Interviewer: How does an antibody grip a mostly helical surface where exposed hydrophobic side chains sit among acids and bases? That is the problem posed by this transposon-transfer assisting protein from Eubacteriales.

The target sequence: MAKIQFEQDEYLTMAMFEDKTRTKTMQGMRECLQFIKEDQELTEIVKSTIRKMKSITDEEFKAIDLAPYKQEEGES

The starting Fv, with heavy chain (HC) and light chain (LC) each numbered sequentially: VH: QVQLQQPGAELVKPGASVRLSCKASGYSLKFEAIYWVRQRPGQGLQSIGGIYTSSGATNFNERFKTKATLTVDKSSSIAYLQLNSLTSEDSAVYYCTRSDFGDDDKLTGYWGQGTLVTVSA VL: DIQMTQTTSSLSASLGDRVTISCRASQDIEDYLNWYQQKPDGTVKLLIYYADELGSGVSSRFSGSGSGTDYSLTIKNLEQEDIATYFCQQDSEAPMTFGGGTKLEIK

Designer: It has to cover the greasy patches while finding partners for the charges. At the start, HC aromatics meet target Met16, Phe17 and Phe35, while HC Asp100 and LC Asp91 pair with target Lys24 and Arg30. Every structure and outcome here is computed, and none is measured.

Interviewer: What happens with HC Ala33Gln and HC Asn59His together?

Designer: The mutant scores below the start. Ala33 hydrogen-bonds through its backbone to target Glu31, Asn59 bonds to the backbone of target Gln34, and both touch target Phe35. Larger residues may crowd that patch, but the mutant has no reliable placement to inspect.

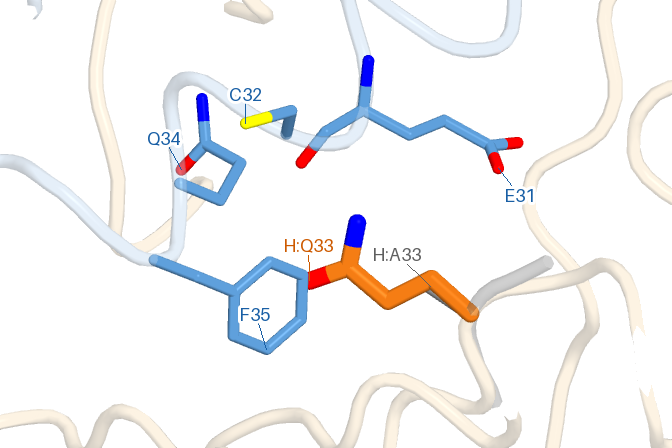
HC Ala33Gln overlaid on the earlier pose near target Glu31, Gln34 and Phe35, with the old side chain gray, the new orange and the target blue. Here and below, any dashes link polar atoms that lie close in one sampled model; a bond that most other predictions lack is treated as absent in the text.

Interviewer: And HC Phe31Leu with LC Ala94Leu?

Designer: This pair is predicted to bind more weakly. Phe31 lies against target Met16 and Phe17, and Ala94 against target Gln34. Losing the ring or adding bulk could be responsible, though the new pose is too uncertain to say.

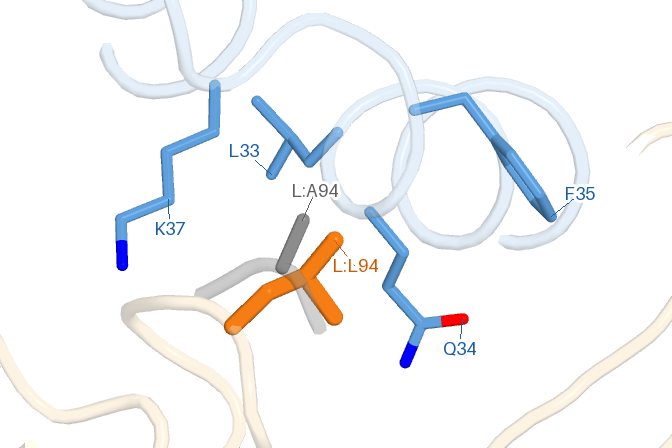
LC Ala94Leu near target Leu33, Gln34, Phe35 and Lys37.

Interviewer: What about HC Gly50Lys alone?

Designer: It scores below the start, with no dependable pose. Gly50 only grazes target Phe35, and a long, charged side chain probably fits poorly beside that ring.

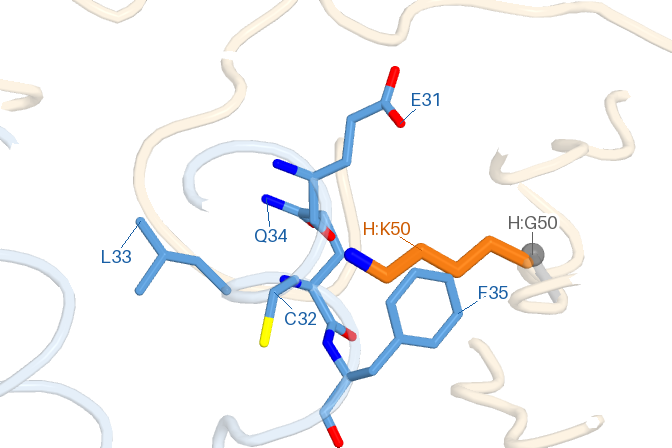
HC Gly50Lys overlaid on the earlier pose near target Glu31, Gln34 and Phe35.

Interviewer: How does LC Tyr50Asn fare?

Designer: It is predicted to bind more weakly, so the start remains the working design. Tyr50 merely brushes target Arg30 and the mutant's placement is uncertain, which leaves the drop unexplained.

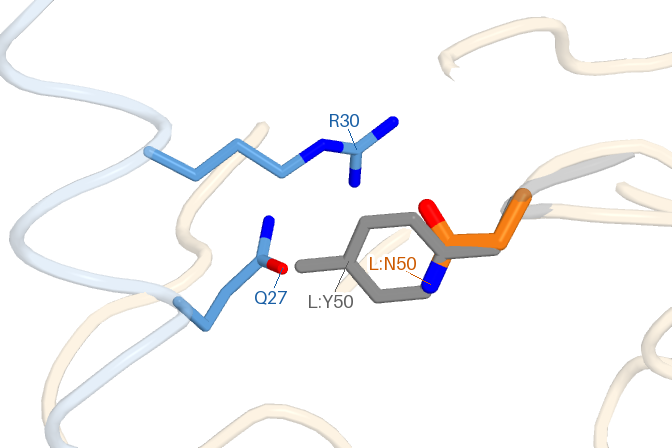
LC Tyr50Asn overlaid on the earlier pose near target Gln27 and Arg30.

Interviewer: What do HC Leu107Val and LC Asp91Glu do?

Designer: The mutant is predicted to bind far more tightly and becomes the working design. The shorter Val107 still rests on target Gln27, and the longer Glu91 keeps the salt bridge to target Arg30 and the backbone bond to target Gln34. Elsewhere, HC Ser99 gains hydrogen bonds to target Gln27 and Glu31, and HC Leu29 meets target Lys24, which loses its bridge to HC Asp100. The interface may settle into a better fit, but neither mutation can be credited alone.

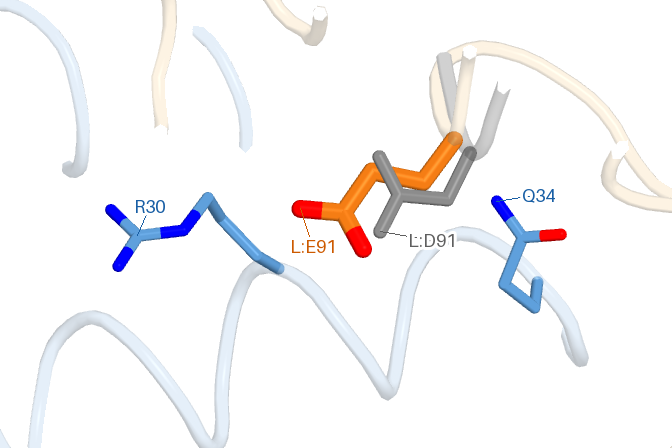
LC Asp91Glu with target Arg30 and Gln34.

Interviewer: And HC Tyr35Thr with HC Asp105Tyr?

Designer: They score far below the working design. Thr35 loses the tyrosine's packing on target Gln34 and Phe35. Asp105 hydrogen-bonds to target Thr21 and Thr23, whereas Tyr105 lands against target Leu33, Lys37, Thr43 and Lys47 in a different pose. Removing two anchors may let the antibody shift.

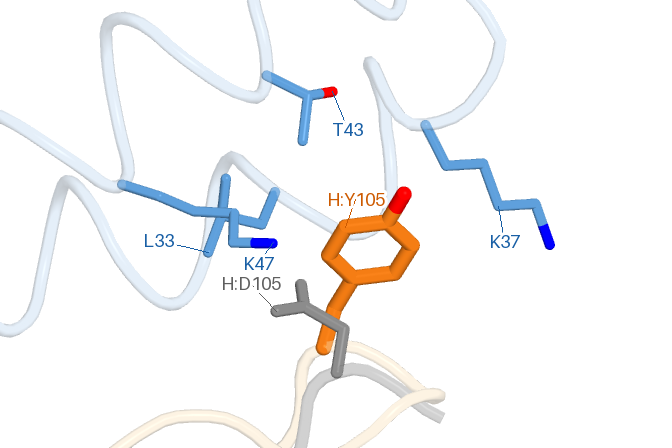
HC Asp105Tyr near target Leu33, Lys37, Thr43 and Lys47, with the old binder overlaid on the new pose.

Interviewer: What comes of HC Phe101Val?

Designer: It scores above the working design and is carried forward. Valine covers the same target residues as the ring: Thr23, Lys24 and Gln27. HC Asp105 adds a hydrogen bond to target Thr23, and LC Ser92 now bonds to target Lys47, so a smaller hydrophobe may allow closer seating.

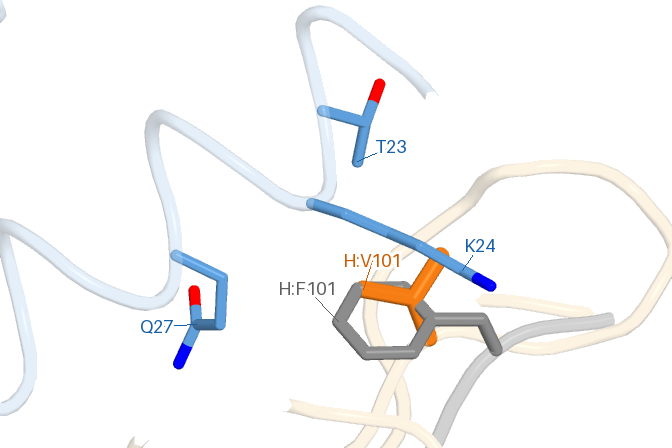
HC Phe101Val against target Thr23, Lys24 and Gln27.

Interviewer: In the same loop, what about HC Ser99Gly?

Designer: That mutant is predicted to bind far more weakly and has no trustworthy pose. Glycine removes the hydroxyl available to bond with target Gln27, and may also loosen CDR-H3.

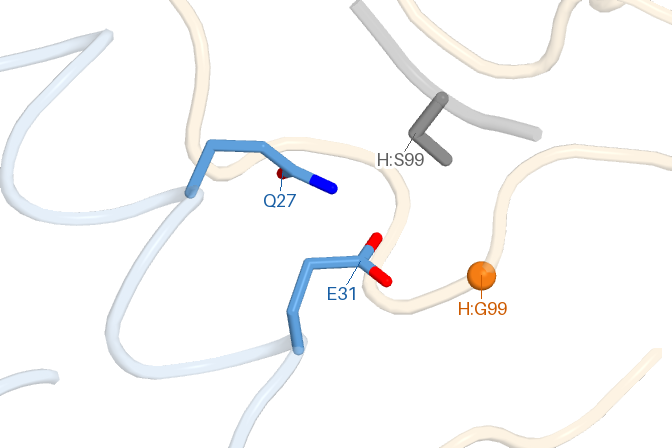
HC Ser99Gly overlaid on the earlier pose near target Gln27 and Glu31.

Interviewer: How do HC Asp105Thr and LC Tyr50Arg compare?

Designer: Together they score far below the working design, without a clear placement. Asp105 bonds to target Thr21 and Thr23, despite sitting near the like charge of target Asp58. Tyr50 by now lies against target Ile50 and Lys54, where arginine could be repelled by the lysine. Either change might be the cause.

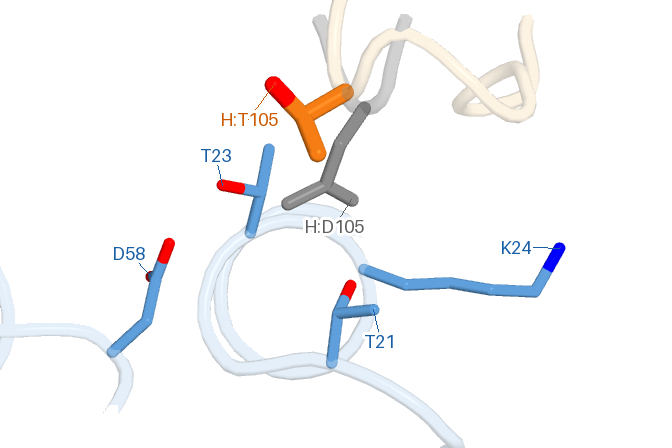
HC Asp105Thr near target Thr21, Thr23, Lys24 and Asp58.

Interviewer: What if HC Ala33Gln is paired with LC Tyr49Ile?

Designer: The pair is predicted to bind far more weakly. Gln33 touches target Glu31 and Phe35 but lacks the backbone bond, while framework position 49 stays at the fringe near target Arg30. LC Glu53 gains a bridge to that arginine, yet HC Tyr52, HC Asn59 and LC Glu93 lose contacts with target Cys32, Gln34 and Lys37. Both mutants containing Gln33 fall, which suggests crowding, though neither isolates it.

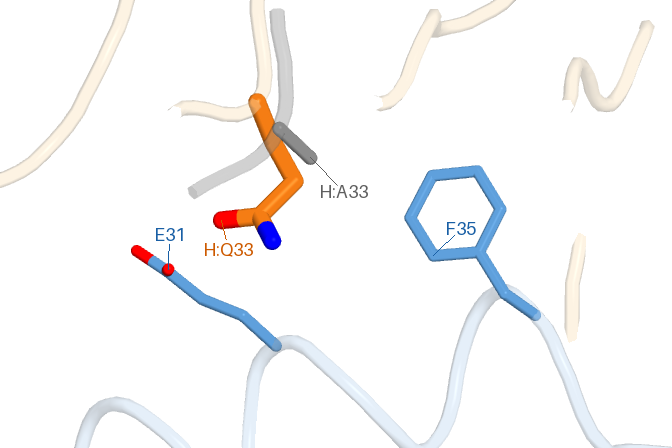
HC Ala33Gln with target Glu31 and Phe35.

Interviewer: And HC Ser99Arg?

Designer: It is predicted to bind more tightly and joins the working design. Serine's bond to target Gln27 gives way to packing and a salt bridge with target Glu31. HC Tyr35 also bonds to that glutamate, and the HC Lys30 backbone to target Asp19. These gains seem to outweigh losing the HC Ala33 backbone bond and HC Val101's contact with target Gln27.

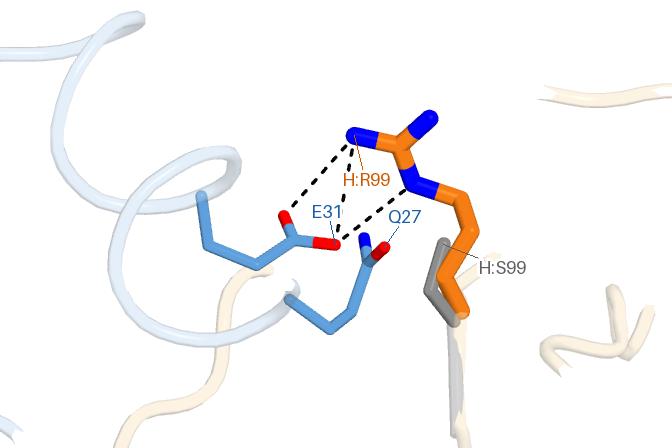
HC Ser99Arg with target Gln27 and Glu31.

Interviewer: What follows from HC Val101Asp with HC Val107Thr?

Designer: The mutant scores far below the working design. Asp101 loses target Thr23 and touches target Lys24 without forming a salt bridge, while Thr107 only skims target Gln27. The new bonds from HC Lys30 and HC Tyr35 also disappear. This patch, although polar, probably offers its carbon atoms to nonpolar partners.

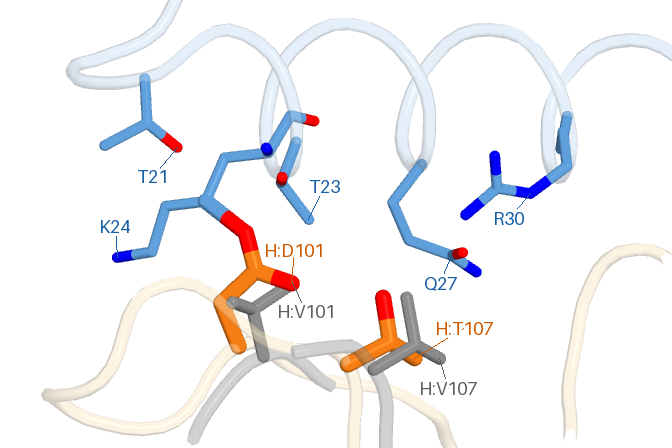
HC Val101Asp and HC Val107Thr near target Thr23, Lys24 and Gln27.

Interviewer: What does HC Tyr52Pro do?

Designer: It scores level with the working design and is not adopted. Proline keeps target Phe35 but loses target Cys32, while LC Met96 picks up target Gln34. The aromatic ring appears dispensable.

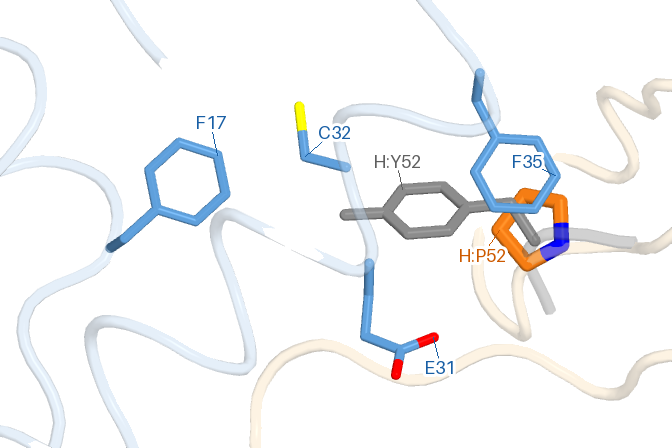
HC Tyr52Pro near target Phe17, Cys32 and Phe35.

Interviewer: And HC Leu29Phe with LC Tyr32Phe?

Designer: Predicted binding is about the same, so neither is kept. Phe32 retains the tyrosine's contacts with target Arg30, Leu33, Lys47 and Ile50, suggesting the ring matters more than the hydroxyl. Phe29 gives up leucine's packing on target Lys24 and Gln27, and HC Lys30 loses its backbone bond, with no evident net cost.

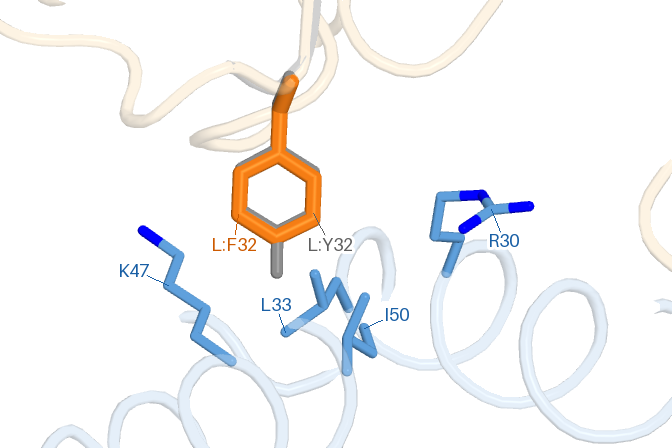
LC Tyr32Phe among target Arg30, Leu33, Lys47 and Ile50.

Interviewer: What about HC Gly50Ser with HC Asn59Ala?

Designer: The mutant scores on a par with the working design, which stays. Ser50 makes fuller contact with target Phe35 as HC Tyr35 loses it. Ala59 drops the bond to target Gln34, but the LC Met96 backbone gains one, so the changes may offset each other.

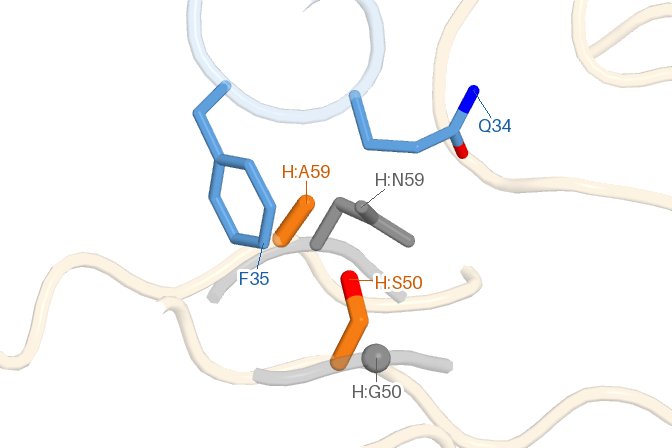
HC Asn59Ala and HC Gly50Ser beside target Gln34 and Phe35.

Interviewer: And HC Tyr52Leu?

Designer: It is predicted to bind about as tightly and is not carried forward. Leucine covers target Cys32 and Phe35 just as tyrosine does, and HC Phe31 also reaches Cys32. As with proline, nonpolar contact seems sufficient.

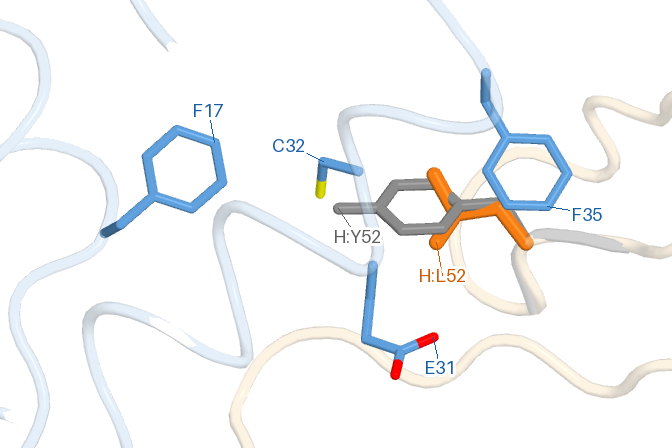
HC Tyr52Leu near target Phe17, Cys32 and Phe35.

Interviewer: Which design is best overall?

Designer: The one combining HC Ser99Arg, HC Phe101Val, HC Leu107Val and LC Asp91Glu. It scores far above the start, with a confidently modelled interface.

Its sequence: VH: QVQLQQPGAELVKPGASVRLSCKASGYSLKFEAIYWVRQRPGQGLQSIGGIYTSSGATNFNERFKTKATLTVDKSSSIAYLQLNSLTSEDSAVYYCTRRDVGDDDKVTGYWGQGTLVTVSA VL: DIQMTQTTSSLSASLGDRVTISCRASQDIEDYLNWYQQKPDGTVKLLIYYADELGSGVSSRFSGSGSGTDYSLTIKNLEQEDIATYFCQQESEAPMTFGGGTKLEIK

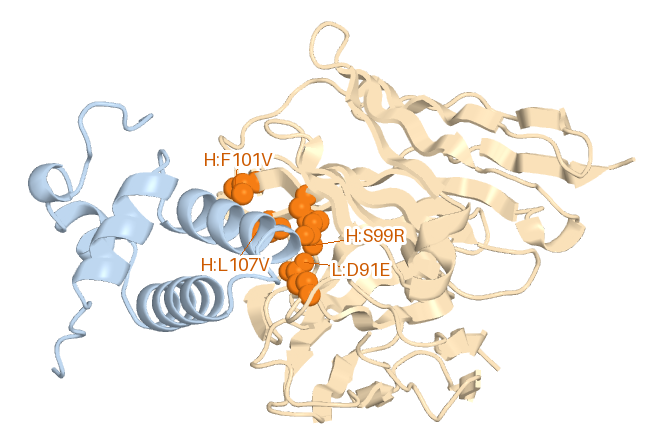
The final complex, with the target pale blue, the binder pale orange and side chains that differ from the start as orange spheres.

Interviewer: What does this target want from a binder?

Designer: The predictions favor arginine at HC 99 to pair with target Glu31, and compact hydrophobes at HC 101 and 107 against target Thr23, Lys24 and Gln27. They favor keeping HC Asp105 for hydrogen bonds to target Thr21 and Thr23. Around target Phe35, they retain HC Tyr35 and small residues at HC 33 and 50, while HC 52 accepts several shapes.

In the final model, LC Glu91 holds target Gln34 through its backbone, though its Arg30 bridge is gone. Rings at LC 32 and 50 cover target Ile50 and its surroundings, and LC Glu30, Asp52, Glu53 and Glu93 pair with target lysines, although those four acids are untested.

The predictions disfavor glycine at HC 99, lysine at HC 50 and asparagine at LC 50. On the less certain evidence of paired mutations, they also discourage bulk at HC 33, replacing HC Asp105, and polar residues at HC 101 and 107.